# Designing a minibinder against a CopY/TcrY family copper transport repressor

The target is a CopY/TcrY family copper transport repressor from Streptococcus; the binder is a 90-residue minibinder.

Target sequence: MKAIMSQAEWQVMRVLWAHPGSGSSQIIDFLQADFDWKPSTVKTLLTRLKDKGLIEAQADGKRFVYRALASEEQELDKLGREWLANQCQTKHGQHLLQLLQQASLTQSDLERLIAWAQEAQVTAPVDLACNCLPGQCDCHA

Starting binder sequence: GPPRFETAEEALAEIRRRAGDNEQYRRGVEAFAAFLRSEPGATVDELQEQLFLILYENMPNPPETEEEYDAFPDIMDELDEVVDNYVPPQ

Predicted complex (target, then binder):
């Protein structure tokens, strides 16, 4: 079973990460601030997420309440790993630096990044092998 | 104004009419009929939530692609309107 989330499903998960145990009416209300989705659309997204094993539904009388089974941190880690895996590894440094330039970072965040980079540099290789698809670059000429 | 349904059987007849001869929904509509008859105190919101879940769980061929999912909200909007206009027993 595929655990990849659509963007619409991601927005529903964000509600459940912030408000675990919400019913469908509460989730619909939270989403209406930013989205013009019909209740049936939100209920369909909840069903898709349940079928993917990312949320559970618990009966509460004649209604259901929902909670995330996957943590936000786990799903963000998965997205990051997939984002890196879809790029040639020789480009990871370039693309990570581009993301850092767009990120909102505190002084403390930068201190931790610098400390990490100093430790990582001690054991980092001089070069990385290309893992592009054939024809994307001249790495394997 | 929209029609009103003062008995479960009136509401169910209209639900069946709107669902039509679609094999995807037939089993779910009949399972919902059993729920509606067994839960006279259910609110509109509870009935609509159960209608959605029961229809989805009883599809012989559940949707797998985004295009297949897109049709389900449209039919649910039609059926939710019937429930909106249903007067539950006191």
């Amino acid at each position: 079973m595929k655990a990849i989330m659509s963007q619409a499903e991601w927005q529903v998960m964000r509600v459940l990460w912030a408000h675990p145990g919400s019913g469908s009416s509460q989730i619909i209300d939270f989403l209406q601030a930013d989205f013009d989705w019909k209740p049936s659309t939100v209920k369909t997204l909840l069903t898709r997420l349940k079928d993917k094993g990312l949320i559970e539904a618990q009966a509460d009388g004649k209604r259901f309440v929902y909670r995330a089974l996957a943590s936000e941190e786990q799903e963000l880690d998965k997205l990051g790993r997939e984002w890196l895996a879809n790029q040639c590894q020789t480009k990871h440094g370039q693309h990570l630096l581009q993301l850092l330039q767009q990120a909102s970072l505190t002084q403390s965040d930068l201190e931790r990044l610098i400390a990490w980079a100093q430790e990582a540099q001690v054991t980092a290789p001089v070069d990385l092998a290309c893992n592009c698809l054939p024809g994307q670059c001249d790495c394997h000429a | 104004g929209p029609p009103r349904f003062e008995t479960a059987e009136e509401a169910l007849a209209e639900i069946r009419r709107r669902a039509g001869d679609n094999e995807q929904y037939r089993r779910g509509v009949e399972a919902f009929a059993a729920f509606l008859r067994s839960e006279p105190g259910a609110t509109v919101d509870e009935l609509q939530e159960q209608l959605f879940l029961i229809l989805y769980e009883n599809m012989p061929n559940p949707p797998e692609t985004e295009e297949e999912y897109d049709a389900f909200p449209d039919i649910m909007d039609e059926l939710d309107e019937v429930v909106d206009n249903y007067v539950p027993p006191q």

Both the structures and the effect of each sequence change are computed, the latter inferred from how a structure prediction model rates the interface; nothing here is measured.

## Glu49 on helix 3 and its neighbours

The first design carries p.Glu49His/p.Asp77Ser. In the starting binder, Glu49 sits on helix 3, where its side chain hydrogen-bonds to target Ser24 and to the backbone of target Phe64 and lies against target Arg63. Asp77, on helix 4, forms a salt bridge with target Lys38 and a hydrogen bond with target Ser40. The double mutant is expected to be a weaker binder than the starting design, which remains the best design so far. The model does not settle on a placement for it, so the new contacts can't be read. A plausible reason is charge: both mutations remove an acid that sits near a basic target residue.

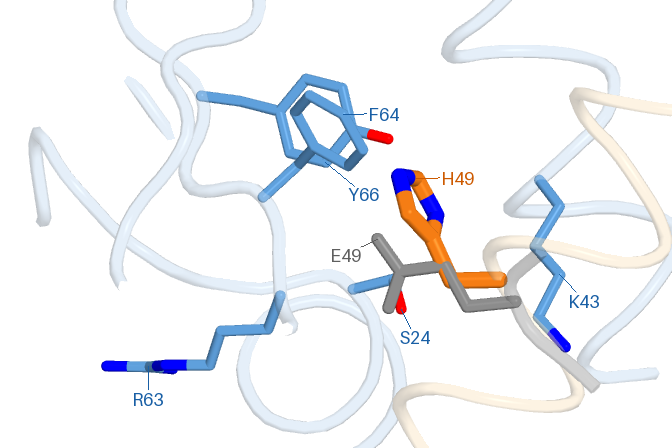
Close-up of p.Glu49His, with the old side chain in gray, the new one in orange and target residues Ser24, Lys43, Arg63, Phe64 and Tyr66 in blue. Here and below, any dashes link polar atoms that lie close in one sampled model; the text follows the consensus of the predictions, so the two can differ.

Next comes p.Asp45Thr/p.Tyr56Arg, also on the starting design. Asp45 is on helix 3 and only grazes target Ser25 and Arg63. Tyr56, further along the same helix, rests on target Thr47 and Asp51 and hydrogen-bonds to Asp51. The predicted effect is negative, and the starting design is kept. Again there is no reliable placement to inspect. Arginine could in principle pair with Asp51, so charge alone doesn't explain the result; the loss of tyrosine's aromatic ring may matter more.

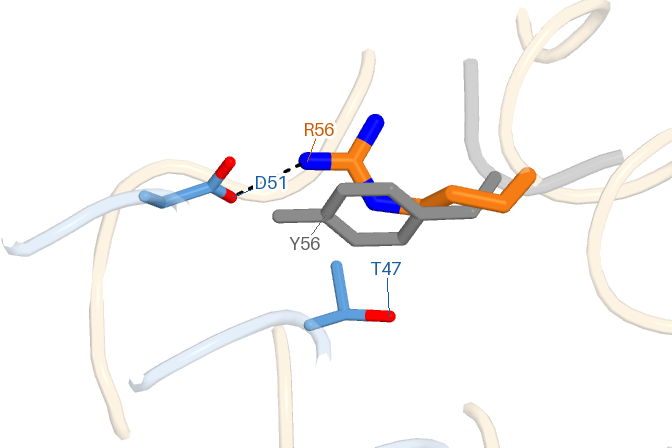
Close-up of p.Tyr56Arg with target residues Thr47 and Asp51.

The third design is p.Glu49Asp/p.Pro73Phe. Glu49 has the contacts described above. Pro73, on helix 4, lies against target Ser40 and hydrogen-bonds to it through its own backbone. This design ranks worse than the starting one, which stays in front. The modelled pose is too uncertain to show what Asp49 or Phe73 touches. Phenylalanine is much bulkier than proline and brings no polar group to Ser40, which may contribute, but the two mutations can't be separated here.

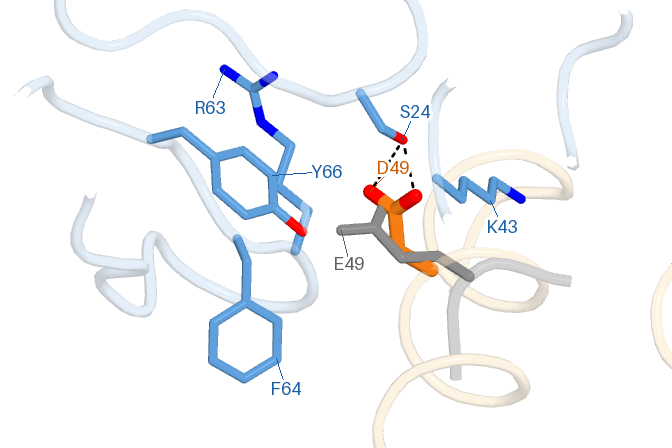
Close-up of p.Glu49Asp with target residues Ser24, Lys43, Arg63, Phe64 and Tyr66.

## Phe52 and Leu53 at the centre of helix 3

Now p.Phe52Ser/p.Leu53Asp is tried on the starting design. Phe52 covers target Lys43 and Thr44, while Leu53 sits against target Phe64. With both replaced, the modelled interface deteriorates, and the starting design is carried on. No trustworthy contacts come out for the new residues. The likely problem is lost packing: serine is small, and aspartate puts a charge where leucine met an aromatic ring.

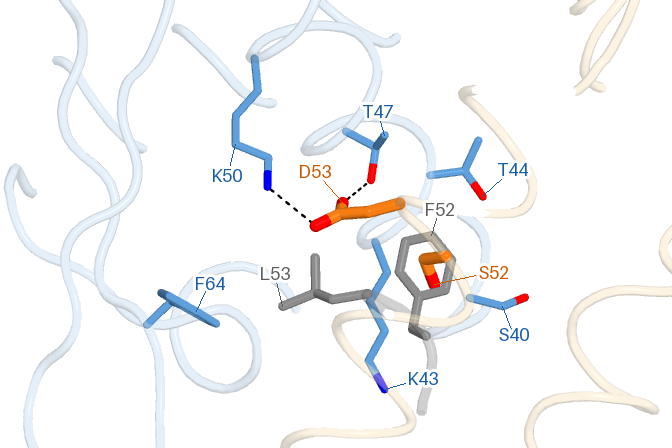
Close-up of p.Phe52Ser and p.Leu53Asp with target residues Ser40, Lys43, Thr44, Thr47, Lys50 and Phe64.

The following design, p.Glu49Tyr/p.Phe52Glu, removes the acid at 49 and places one at 52, beside target Lys43. Before the change, Glu49 holds Ser24 and the Phe64 backbone, and Phe52 packs against Lys43 and Thr44. The pair is predicted to bind worse than the starting design, which is retained. The position of the variant on the target is unclear, so whether Glu52 ever reaches Lys43 is unknown. One reading is that an acid at 52 doesn't make up for the lost ring there and the lost acid at 49.

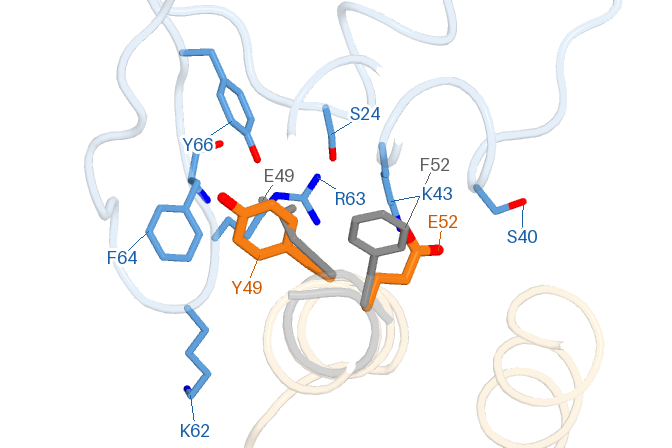
Close-up of p.Glu49Tyr and p.Phe52Glu, with the variant laid onto the earlier design's pose, and target residues Ser24, Ser40, Lys43, Lys62, Arg63, Phe64 and Tyr66.

Then p.Asp45Asn/p.Leu53Pro goes onto the starting design. Asp45 makes only light contact with target Ser25 and Arg63; Leu53 packs against target Phe64. The outcome is another weaker predicted binder, so the starting design still leads. Contacts after the change can't be assigned. Proline disfavours a regular helix, and position 53 lies within helix 3, so a disturbed helix is a reasonable inference.

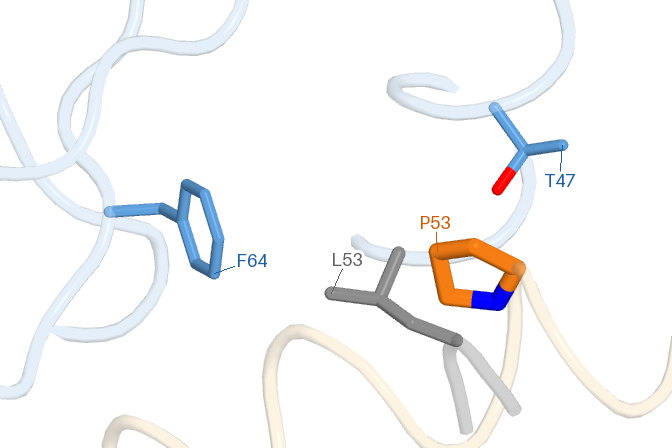
Close-up of p.Leu53Pro with target residues Thr47 and Phe64.

## Position 73 on helix 4

This design combines p.Glu64Lys/p.Pro73Thr. Glu64 is in a loop and has no steady contact with the target. Pro73 packs on target Ser40 and bonds to it through its backbone. The predicted effect is strongly positive, and this becomes the best design so far. Lys64 still has no steady target contact. Thr73 keeps its packing on Ser40 and gains a hydrogen bond to target Thr44. That bond, made possible by threonine's hydroxyl, is the visible candidate for the gain, although the contribution of Lys64 isn't isolated.

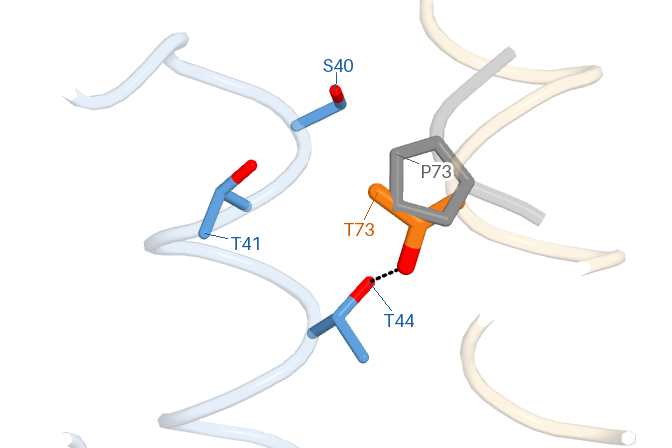
Close-up of p.Pro73Thr with target residues Ser40, Thr41 and Thr44.

## Positions 52 and 53 with Thr73 in place

Onto the design with Lys64 and Thr73 goes p.Phe52His/p.Leu53His. Phe52 still packs on target Lys43 and Thr44, and Leu53 on target Phe64. The double histidine mutant ranks better and takes over as the best design so far. His52 stays against Lys43 and hydrogen-bonds to both the side chain and the backbone of Thr44; His53 remains packed on Phe64. Elsewhere, binder Glu57 gains a salt bridge with target Lys50. Histidine probably suits this spot because it is a ring that can also hydrogen-bond, but the two histidines are not tested apart.

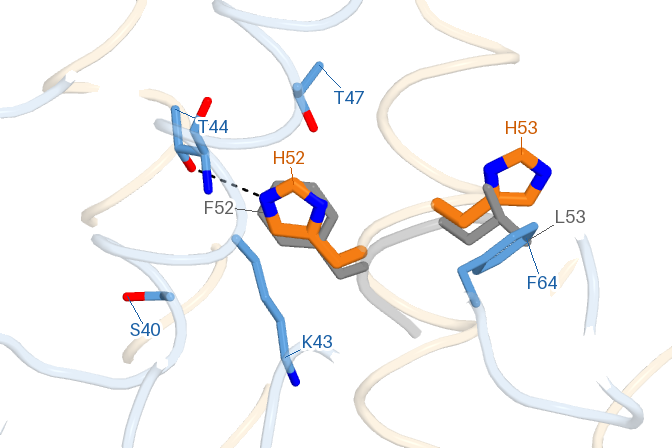
Close-up of p.Phe52His and p.Leu53His with target residues Ser40, Lys43, Thr44, Thr47 and Phe64.

## Tyr69, Glu57 and the residues away from the target

The next design adds p.Glu57Val/p.Tyr69Ile to the histidine design. Glu57 holds the salt bridge with target Lys50, and Tyr69, on helix 4, packs on target Thr44 and Arg48. The modelled interface deteriorates sharply, and the mutations are dropped. Val57 has no steady contact, and Ile69 touches only Arg48. The salt bridge from binder Glu66 to Arg48 and the Thr73 bond to Thr44 disappear too. Valine can't replace an acid beside a lysine, and isoleucine is smaller than tyrosine and has no ring; which loss weighs more is unknown.

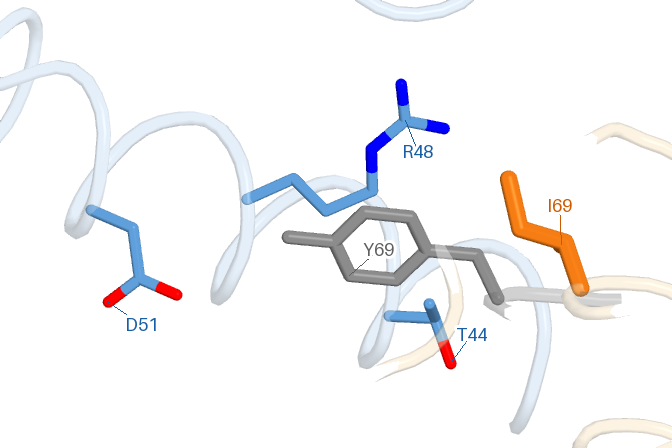
Close-up of p.Tyr69Ile with target residues Thr44, Arg48 and Asp51.

With p.Gln24Asn/p.Ala34Arg, both positions, one in a loop and one on helix 2, lack steady target contacts. Predicted binding is essentially unchanged, and the histidine design remains the reference. Neither new residue finds a steady contact, which fits the flat result.

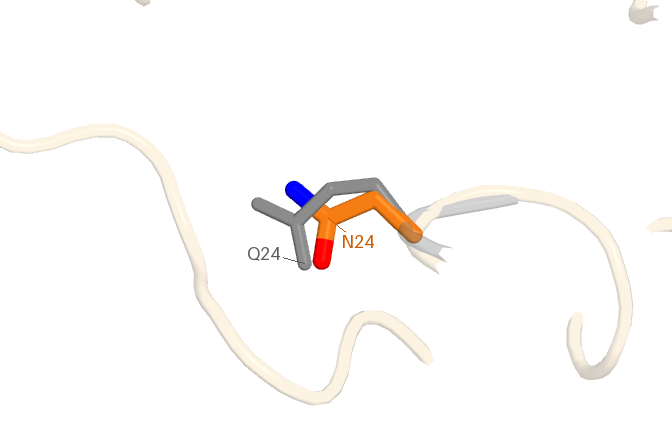
Close-up of p.Gln24Asn, where no target residue is close enough to be drawn.

## The edge around target Lys62 and Arg63

Here the histidine design receives p.Glu49Leu/p.Gln50Ser. Glu49 bonds to target Ser24 and the Phe64 backbone and packs on Arg63 and Phe64; the side chain of Gln50 bonds to the backbone of target Lys62. This version is expected to be a much weaker binder and is not kept. Leu49 does pack, on Ser24, Lys43, Phe64 and Tyr66, while Ser50 just brushes Phe64. Binder Gln48 gains contact and a hydrogen bond with Lys43, and His52 reaches Ser40, yet Phe35 and Glu39 both let go of Lys62. More greasy contact evidently doesn't compensate, probably because polar and charged partners are lost.

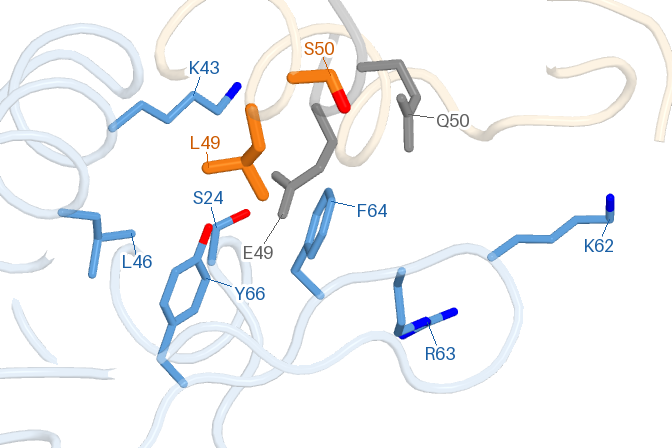
Close-up of p.Glu49Leu and p.Gln50Ser with target residues Ser24, Lys43, Leu46, Lys62, Arg63, Phe64 and Tyr66.

A design with p.Glu39Ala/p.Glu49Asp follows. Glu39, in a loop, packs on and forms a salt bridge with target Lys62; Glu49 is as before. The computed ranking barely moves, so the histidine design stays the best. Ala39 still touches Lys62 but without the salt bridge. Asp49 keeps the bond to Ser24 and gains a salt bridge with Lys43, while Tyr69 loses its packing on Thr44. Keeping an acid at 49 may offset some of these losses.

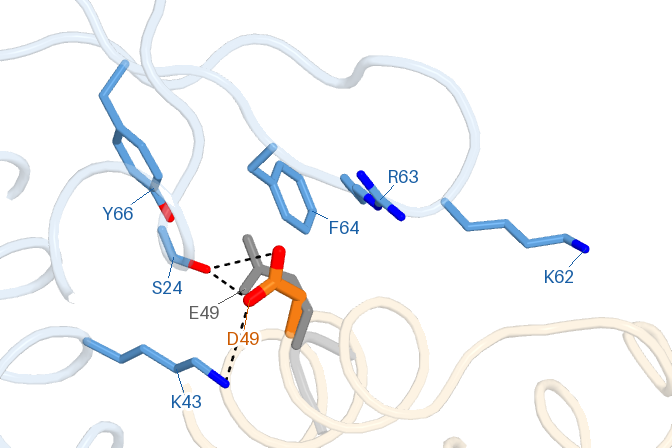
Close-up of p.Glu49Asp with target residues Ser24, Lys43, Lys62, Arg63, Phe64 and Tyr66.

Next, p.Glu49Arg/p.Glu66Gln changes two acids: Glu49, with the contacts just described, and Glu66, on helix 4, which is paired with target Arg48. The predicted effect is strongly negative, and the mutations are discarded. The modelled placement is unreliable, so no new contacts can be named. Like-charge repulsion between Arg49 and the nearby Lys43 and Arg63 is a likely factor.

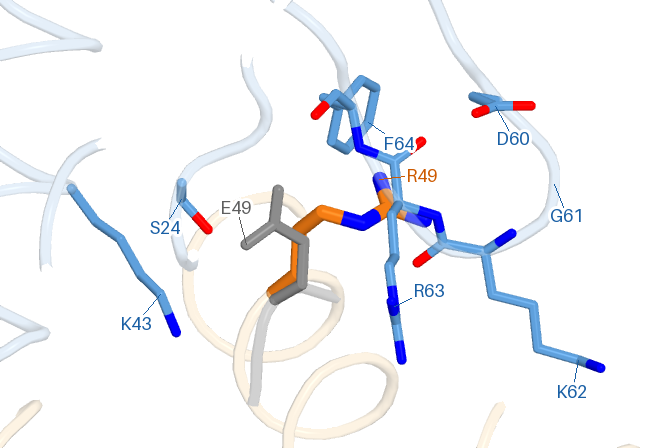
Close-up of p.Glu49Arg, with the variant laid onto the earlier design's pose, and target residues Ser24, Lys43, Asp60, Gly61, Lys62, Arg63 and Phe64.

## Charges facing Lys43, Arg48 and Lys38

The p.Gln48Arg/p.Glu66Val design alters Gln48, which lightly touches target Lys43, and again Glu66, the partner of Arg48. It ranks worse than the histidine design, which is kept. Arg48 of the binder ends up close to Lys43, and Val66 has no steady contact. Both changes make the charge match poorer, which probably explains the drop, though not how much each contributes.

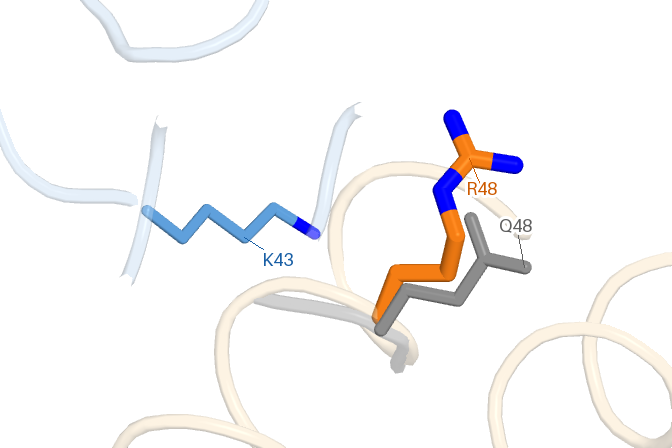
Close-up of p.Gln48Arg with target residue Lys43.

In p.Thr43Ser/p.Asp77Ser, Thr43 is a loop residue that skims target Arg63, and Asp77 pairs with target Lys38 and hydrogen-bonds to Ser40. No real change is predicted, and the best design so far stands. Ser43 behaves like Thr43. Ser77 loses the salt bridge but keeps the bond to Ser40, and the backbone of Thr73 adds another to Ser40, which may balance the loss.

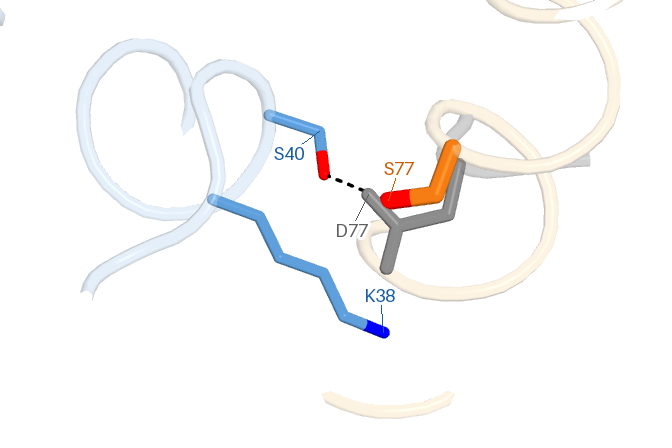
Close-up of p.Asp77Ser with target residues Lys38 and Ser40.

## Helix 3 against Phe64 and Tyr66, and its far end

The design p.Gln50Val/p.His53Trp replaces Gln50, bonded to the Lys62 backbone, and His53, packed on target Phe64. It is predicted to bind worse, so both residues are restored. Trp53 packs widely, on Thr47, Lys50, Phe64 and Tyr66, and hydrogen-bonds to Tyr66. Glu49 shifts from Arg63 to Tyr66, and His52 now bonds to the Lys43 backbone. Val50 only grazes Lys62 and Phe64, and Phe35 and Ala42 lose Lys62. The larger ring seems to gain its contacts at the expense of this edge, where valine can't restore the lost hydrogen bond.

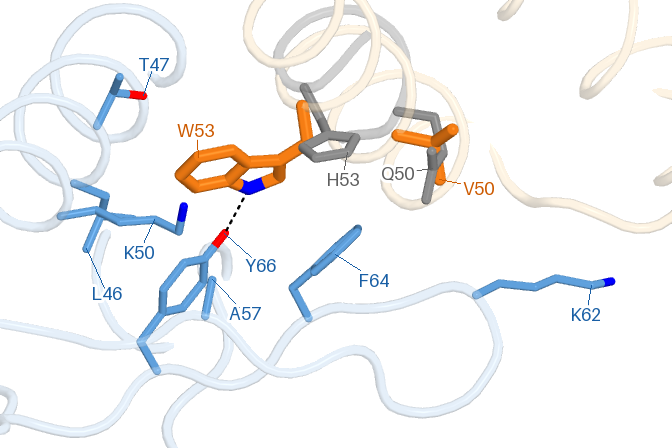
Close-up of p.His53Trp and p.Gln50Val with target residues Leu46, Thr47, Lys50, Ala57, Lys62, Phe64 and Tyr66.

Finally, p.Tyr56Asn/p.Asp77Glu is placed on the histidine design. Tyr56 packs on target Thr47 and Asp51 and bonds to Asp51; Asp77 contacts Lys38 and Ser40. The design ranks worse and is set aside. Asn56 barely reaches Thr47, and Glu77 keeps the Lys38 salt bridge but loses the bond to Ser40. Asparagine's smaller, non-aromatic side chain is a likely part of the cause.

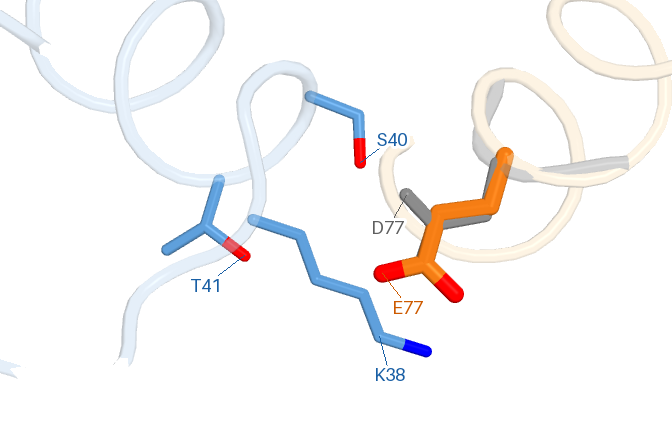
Close-up of p.Asp77Glu with target residues Lys38, Ser40 and Thr41.

The overall best is therefore the histidine design, which carries Lys64, Thr73, His52 and His53 and is predicted to bind far better than the starting binder.

Final binder sequence: GPPRFETAEEALAEIRRRAGDNEQYRRGVEAFAAFLRSEPGATVDELQEQLHHILYENMPNPPKTEEEYDAFTDIMDELDEVVDNYVPPQ

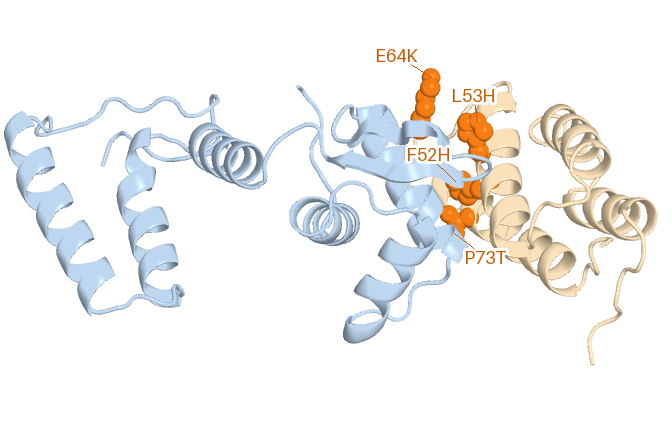
The whole final complex, with the target in pale blue, the binder in pale orange and the side chains that differ from the start as orange spheres.

## What this target wants from a binder

The predictions favor a polar, mostly acidic face with a few well-placed rings. At 49, keep an acid near Ser24, Lys43 and Arg63: glutamate is the safest choice, aspartate is tolerated in one of its two designs, and every design with His, Tyr, Leu or Arg there ranks worse. Glu66 opposite Arg48 and Glu57 opposite Lys50 also look worth keeping, though they are only changed alongside other residues.

At 52 and 53, histidines facing Thr44 and Phe64 are favored as a pair. At 73, threonine is favored for its reach to Thr44, with the caveat that Lys64 arrives with it. Tyr56 and Tyr69 are best left as tyrosines, and Gln50 as a side chain that can bond to the Lys62 backbone. Position 77 needs a polar group for Ser40; the salt bridge to Lys38 looks less essential, as does the one from Glu39 to Lys62.

Avoid adding positive charge near Lys43, proline within helix 3, and trading hydrogen bonds for greasy surface, since the leucine at 49 and the tryptophan at 53 both gain contacts in designs that rank worse.